# A nanobody against a HEPN domain-containing protein

The target was a HEPN domain-containing protein from Actinomycetota.

Target sequence: MSWAPGREAILGMIERHHLVIVVASSDLARSLLAQADEALETASEAALAERWYSAYANLWDGVRKALSALLQAQGLRPTRTGGHLAVEQAAVAQFTGSMGVLLRPVPRMRSTRNDAEYPDPDTQMQPARVLADLGMARDLVEACGKVLPHLTVFQR

Starting nanobody, numbered sequentially along its chain: QVQLVESGGGLVQAGGSLRLSCAASGFTISKANAYWYRQAPGKEREWVAAINKEGDRKRYADSVKGRFTISRDNAKNTVYLQMNSLKPEDTAVYYCNVFRRRASSSRYFYWGQGTQVTVSA

In silico complex, binder last:
Amino acid sequence: MSWAPGREAILGMIERHHLVIVVASSDLARSLLAQADEALETASEAALAERWYSAYANLWDGVRKALSALLQAQGLRPTRTGGHLAVEQAAVAQFTGSMGVLLRPVPRMRSTRNDAEYPDPDTQMQPARVLADLGMARDLVEACGKVLPHLTVFQR
Amino acid sequence: QVQLVESGGGLVQAGGSLRLSCAASGFTISKANAYWYRQAPGKEREWVAAINKEGDRKRYADSVKGRFTISRDNAKNTVYLQMNSLKPEDTAVYYCNVFRRRASSSRYFYWGQGTQVTVSA
């Protein structure tokens, strides 16, 4: 197939140098997914030890790595300019039809992670938010694992 | 085939008690942290309780603290939620969740199908 869902959006990101085409690697993609699983396990342990900010940082790392795994299987990678947002935008553009419900919280999760990085005295990480988002992150990482074997290399 | 099966739900009067069970089959639960979540109609799924794999760390949502107790019996491959002093706002479908182990070419979500708890005034 010469196109995929979100093709025009992906081409636009490449044109703006937010994404680049690289050699696709299913091995690297599977490694990223394994690292996502490990990050979620670390988040779980941190949360049960009441280390809420550390738990959220690891939770977000897991989400980001799982989405990056999908892109790596397609031969796509974010540039420094594109950063984490390019990964998120590329995933939304391509996978909303298959896992849009699971992708919907991702922008809020990124924002929650950013707030934790630069804490305001008037905002605190809520334990219930951490554990609710851990559940959503697990669902998203599993969905990425189910999609991964069906991805094809992105073609211009 | 891996499964989690929740049981023990039902209809109970306010102030009553129920004990939910989450039995695992096809994998060993003893190496996994476990969680209870609930979802009322039209609401987002919310976290209720968590227990680590060793069983010595337990966490509860503020809305259930002091009323609910999570526990595990690794010999029976089962996690429990003892719910006391039940209130109408505890009405929901309850789900258990455990850390899923990555398999080689497939991955497993460990959510059960849920068990309905209904608390009448």
């Amino acid at each position: 197939m010469s196109w995929a869902p979100g093709r025009e959006a992906i081409l636009g990101m490449i044109e703006r140098h937010h994404l680049v085409i690289v050699v696709a690697s299913s091995d690297l993609a599977r490694s990223l997914l394994a690292q996502a699983d490990e990050a979620l396990e670390t988040a779980s342990e941190a949360a049960l030890a009441e280390r809420w900010y550390s738990a959220y940082a690891n939770l977000w790392d897991g989400v980001r790595k799982a989405l990056s795994a999908l892109l790596q299987a397609q031969g796509l990678r974010p540039t420094r300019t594109g950063g984490h947002l390019a990964v998120e935008q590329a995933a939304v553009a391509q996978f909303t039809g298959s896992m849009g419900v699971l992708l919907r919280p991702v922008p809020r999760m990124r924002s929650t992670r950013n707030d934790a990085e630069y804490p305001d005295p008037d905002t605190q990480m809520q334990p219930a938010r951490v554990l609710a988002d851990l559940g959503m992150a697990r669902d998203l990482v599993e969905a990425c694992g189910k999609v991964l074997p069906h991805l094809t290399v992105f073609q211009r | 085939q891996v499964q989690l099966v929740e049981s023990g739900g039902g209809l109970v009067q306010a102030g009553g008690s129920l004990r939910l069970s989450c039995a695992a089959s096809g994998f060993t639960i003893s190496k996994a942290n476990a969680y209870w979540y609930r979802q009322a109609p039209g609401k987002e799924r919310e976290w209720v309780a968590a227990i680590n794999k060793e069983g010595d760390r337990k966490r509860y949502a503020d809305s259930v603290k002091g009323r609910f107790t999570i526990s595990r019996d690794n010999a029976k491959n089962t996690v429990y939620l003892q719910m006391n002093s039940l209130k109408p706002e505890d009405t929901a479908v309850y789900y258990c969740n455990v850390f899923r182990r990555r398999a080689s070419s497939s991955r497993y979500f460990y959510w059960g199908q849920g068990t309905q708890v209904t608390v009448s005034a």

All structures and binding changes described here were computed for each variant, and none was measured.

## CDR1 and CDR2 around target S44 and L48

Once R57I was introduced in CDR2, the nanobody was predicted to bind neither more tightly nor more weakly. The arginine had rested against target A49, and the isoleucine lay against neighboring L48 instead, apparently an even exchange of nonpolar contacts. The starting sequence remained the working design.

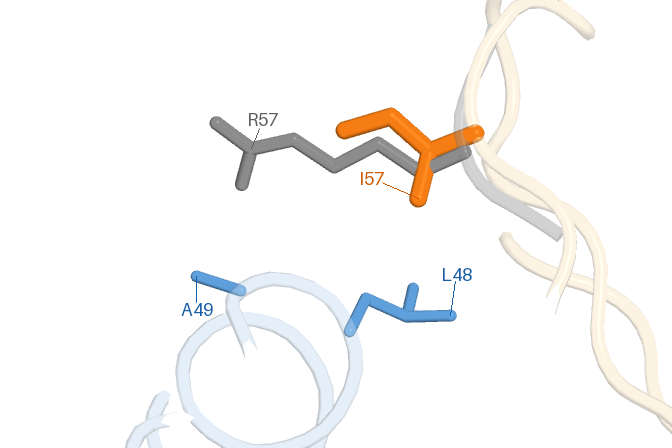
R57I beside target L48 and A49, with the old side chain in gray, the new one in orange and target residues in blue. These views use one predicted model apiece and draw its polar contacts as dashes; some don't hold up in repeat predictions, and the text doesn't count them.

Carrying N33D in CDR1, the nanobody was predicted to bind more strongly. The aspartate kept the asparagine's hydrogen bond to target S44 and its packing against L48, but gave up the hydrogen bond to E45. Binder N52 also came against target L48. These contacts do not readily explain the gain, particularly with a new negative charge near a glutamate. This candidate became the working design.

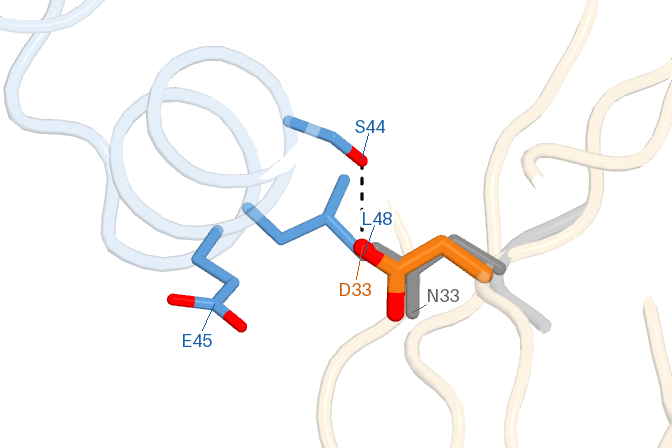
N33D with target S44, E45 and L48.

After D33T, with Y108Q and F109P in CDR3, the modeled binder held the target far more loosely. Threonine preserved the contacts with target S44 and L48, and position 108 had no steady partner before or after. Proline, however, lost the phenylalanine's packing against target L40 and R138 and only grazed E142. That loss, along with proline's constraint on the backbone, was a plausible cause, though not an isolated one. None of the three was kept.

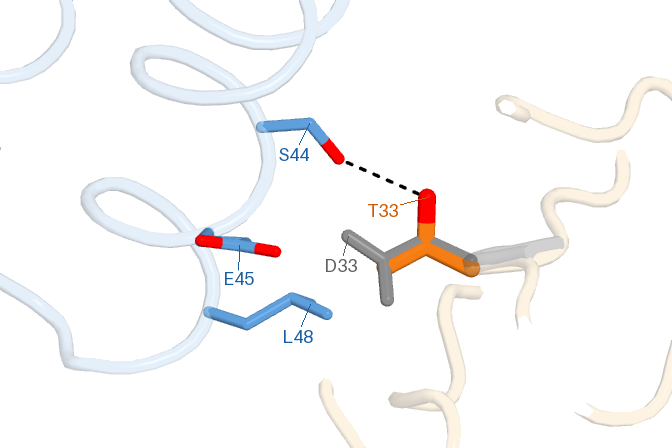
D33T with target S44, E45 and L48.

The variant combining D33E, R59Y in CDR2 and R107F in CDR3 was predicted to bind far worse and was dropped. Binder R59 had formed a salt bridge with target E50 and a hydrogen bond to the L48 backbone, while R107 had leaned on target D37. Removing two arginines may have been costly against this acidic surface, but the candidate had no reliable pose to examine.

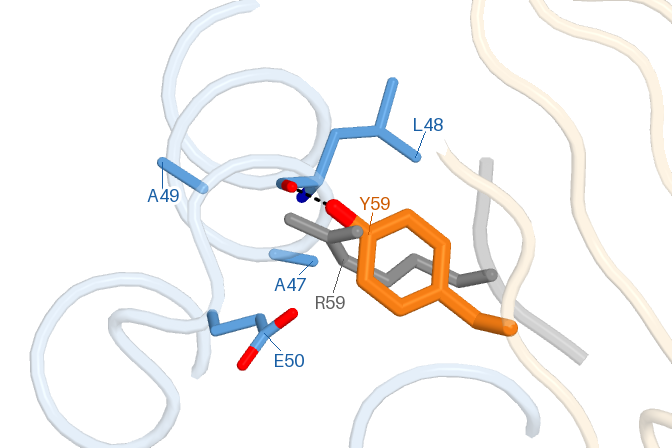
R59Y with target A47, L48, A49 and E50.

## CDR3 and its neighbors around target D37 and R138

In silico, F99R with R107Y, both in CDR3, sharply lowered the expected affinity. Binder F99 had lain against target E41 and R138, so an arginine there would have replaced a ring with a positive charge near another arginine. The contact of binder R107 with target D37 was also at stake. With no trustworthy placement of the binder, neither explanation could be checked, and the working design stood.

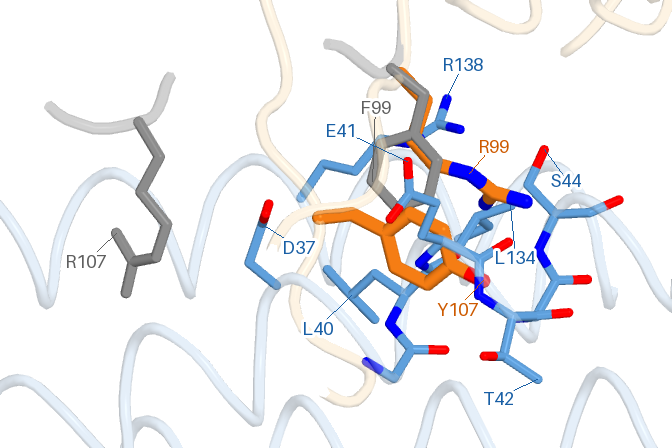
F99R and R107Y laid onto the earlier design's pose, near target D37, L40, E41 and R138.

When F99W and F109N were modeled together, the complex was stabilized. Tryptophan kept the packing against target E41 and R138 and extended it to L40. Asparagine exchanged the phenylalanine's contacts with target L40 and R138 for hydrogen bonds to D139 and E142, carboxylates well suited to its amide. Together these changes seemed to outweigh the loss of salt bridges from binder R45 and K53. Both substitutions entered the working design.

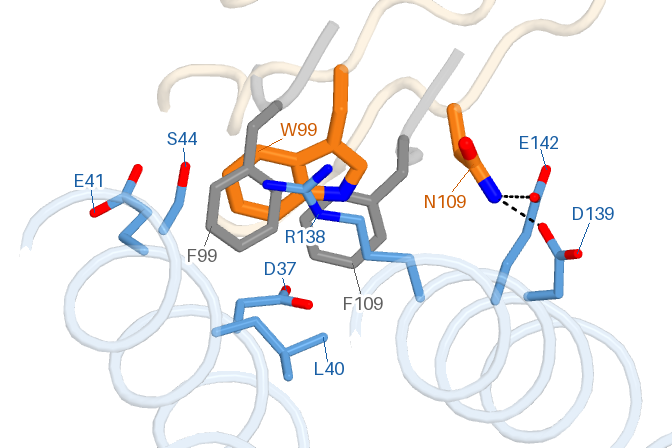
F99W and F109N with target L40, E41, R138, D139 and E142.

Once A50Y in CDR2 and R107W were introduced, the nanobody became a far weaker binder in the prediction. Binder A50 had only brushed target L48, whereas R107 had by now formed a salt bridge with target D37 and a hydrogen bond to the V141 backbone. Tryptophan could not supply that charge, and tyrosine may have been too bulky, but no dependable pose emerged to tell. The pair was discarded.

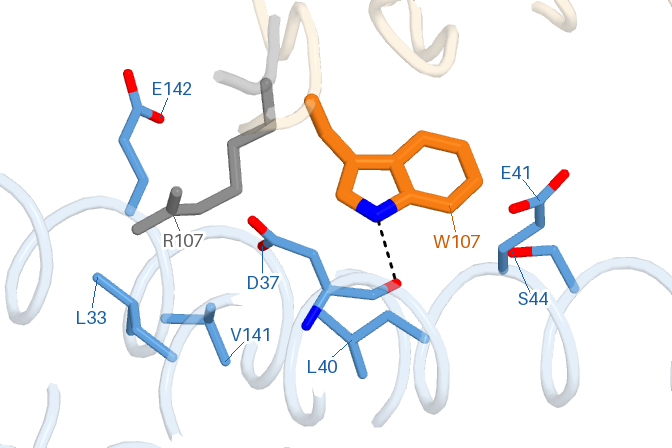
R107W with target D37, V141 and E142.

Carrying Y35W in CDR1 and W99E, the nanobody was expected to bind much more weakly than the working design. W35 touched more of the target, including L48 and L134, but lost the tyrosine's hydrogen bonds to S44 and R138. E99 gained a salt bridge with target R138 and a hydrogen bond to S44 while surrendering the packing against L40 and E41. The new contacts apparently could not replace the hydroxyl at 35, the ring at 99, or both. Neither substitution was retained.

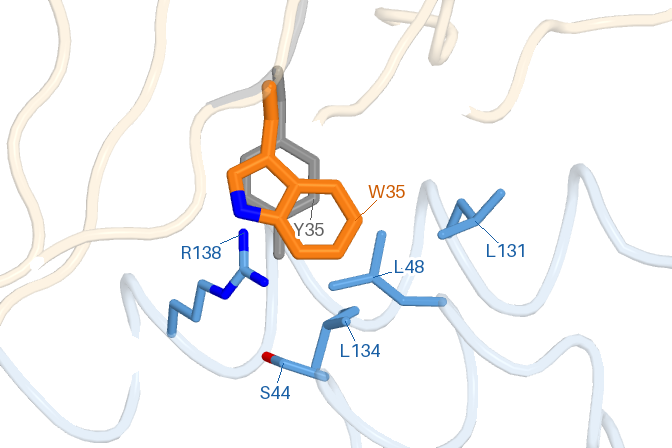
Y35W with target S44, L48, L131, L134 and R138.

After A32L in CDR1, W99F and Y108S, the modeled binder held the target more tightly. Position 32 had no consistent target contact either way, and the restored phenylalanine lay against target D37, L40 and R138. Serine, where tyrosine had lacked a steady partner, hydrogen-bonded to target E142 through both side chain and backbone. A small polar residue plausibly let the loop approach that glutamate, although the three effects were not separated. All three passed into the working design.

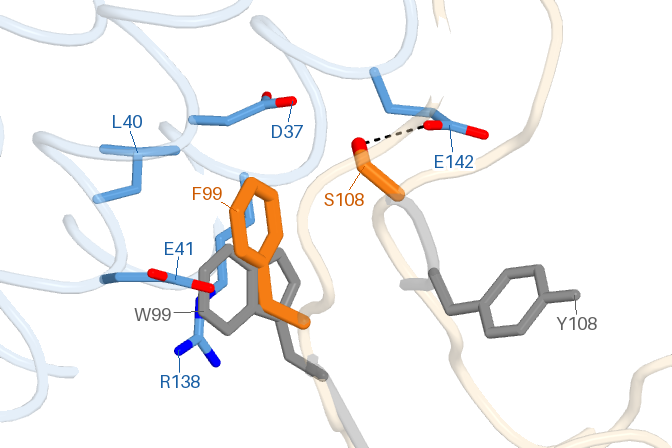
W99F and Y108S with target D37, L40, E41, R138 and E142.

## The binder's sheet and adjoining loops

The variant with D33E, Y35R and F99Y was predicted to bind far worse and was set aside. E33 kept the contacts with target S44 and L48, and Y99 hydrogen-bonded to target D37 but left L40. R35 still reached target S44, yet lost the ring's packing against L131, L134 and R138 and brought its charge close to R138. Repulsion combined with lost packing seemed the likeliest explanation.

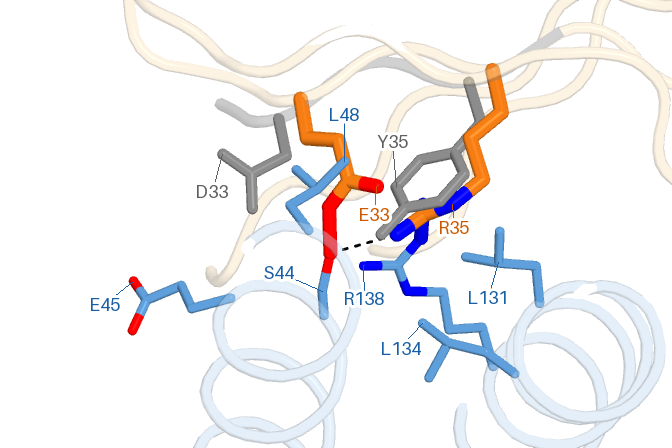
Y35R and D33E with target S44, L48, L131, L134 and R138.

In silico, I51E in CDR2 left the expected affinity about unchanged. Both side chains made only glancing contact with target L48, so the added charge probably had little to act on. The working design kept its isoleucine.

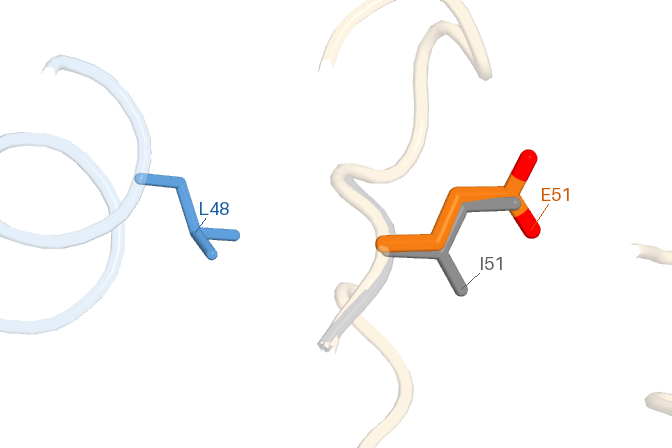
I51E beside target L48.

When Y35M, N52Y in CDR2 and S108T were modeled, the complex was greatly destabilized. Methionine lost the hydrogen bond to target S44 and scarcely reached L131 and R138. Y52 lay against target L48 as asparagine had, while T108 lost both hydrogen bonds to target E142. The binder also shifted, with its D33 leaving target S44 and L48. Weakening two anchors at once may have allowed that movement, and the candidate was not kept.

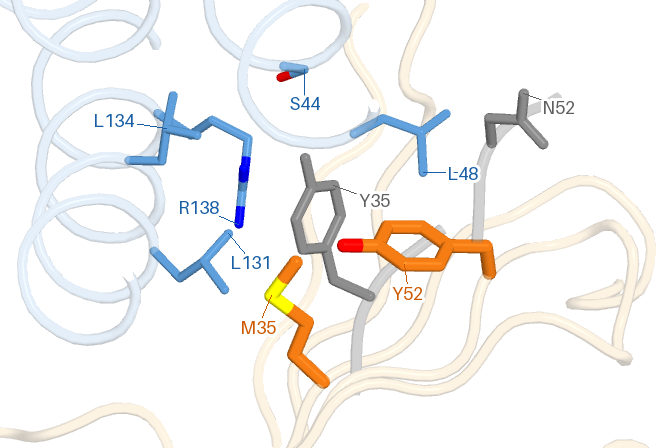
Y35M and N52Y with target S44, L48, L131, L134 and R138.

Once F99W was introduced alone, predicted binding was neither tighter nor weaker. The larger ring still covered target L40 and R138 and touched E41 instead of D37, while binder D33 and Y35 lost their hydrogen bonds to target S44. Either ring seemed adequate, hinting that the earlier gains owed more to the accompanying substitutions. F99 stayed.

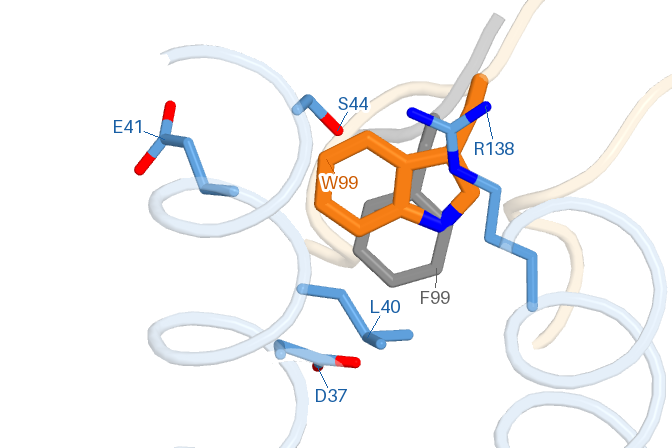
F99W with target D37, L40, E41, S44 and R138.

Carrying R101D in CDR3 and S108T, the nanobody was predicted to be a weaker binder. Arginine had formed salt bridges with target E38 and E41, whereas aspartate put a like charge beside E41. Threonine again failed to reproduce the serine's hydrogen bonds to target E142, perhaps because of its extra methyl group. Either change could have accounted for the decline, and neither was adopted.

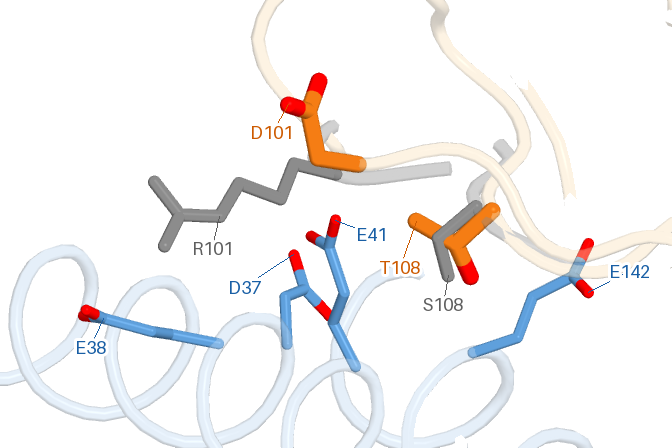
R101D and S108T with target D37, E38, E41 and E142.

After R59Y and N109L, the modeled binder held the target far more loosely. Tyrosine packed against target L48, W52 and L131 and hydrogen-bonded to E50, but lost the arginine's salt bridge and its bond to the L48 backbone. Leucine gave up the hydrogen bonds to target D139 and E142 and only skimmed R138. Extra nonpolar contact appeared a poor exchange for these polar links, and the working design was unchanged.

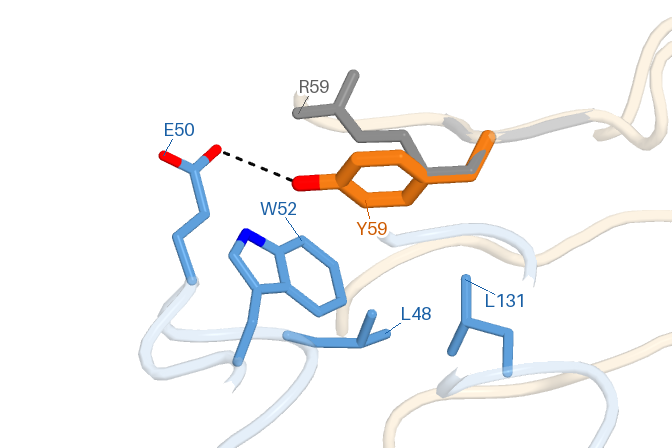
R59Y with target L48, E50, W52 and L131, with the old binder laid onto the new pose.

## The interface as a whole

The best design carried A32L, N33D, Y108S and F109N, with position 99 back at phenylalanine. Its interface was confidently modeled, and it was predicted to bind far better than the starting nanobody.

Final sequence: QVQLVESGGGLVQAGGSLRLSCAASGFTISKLDAYWYRQAPGKEREWVAAINKEGDRKRYADSVKGRFTISRDNAKNTVYLQMNSLKPEDTAVYYCNVFRRRASSSRSNYWGQGTQVTVSA

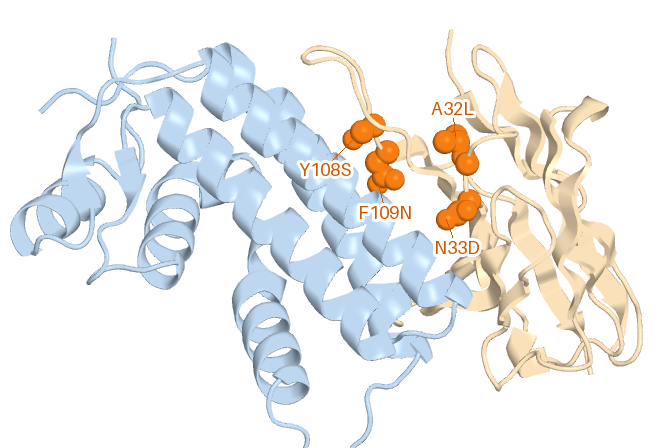
The whole final complex, with the target in pale blue, the binder in pale orange and side chains that differ from the start as orange spheres.

The predictions favored an aromatic center surrounded by polar and charged contacts. Binder Y35 offered a ring to target L131, L134 and R138 and a hydroxyl to S44, while phenylalanine or tryptophan at 99 covered target L40 and R138. Nearby, aspartate was preferred to asparagine at binder position 33. Framework Y37 and W47 lay against target L131, and R45 and W111 engaged target D139.

On the target's acidic patches, the favored design placed binder R59 at E50, R101 at E38 and E41, R102 at D37 and R107 at E142. Small hydrogen-bonding residues, S108 and N109, fastened CDR3 to target E142 and D139. Binder positions 51 and 57 each tolerated the one change tried.

The predictions argued against replacing Y35, putting a charge at 99, exchanging the arginines at 59, 101 or 107 for aromatic or acidic residues, and using threonine at 108 or proline or leucine at 109. Those substitutions were all tested alongside others, so their individual costs remained inferences.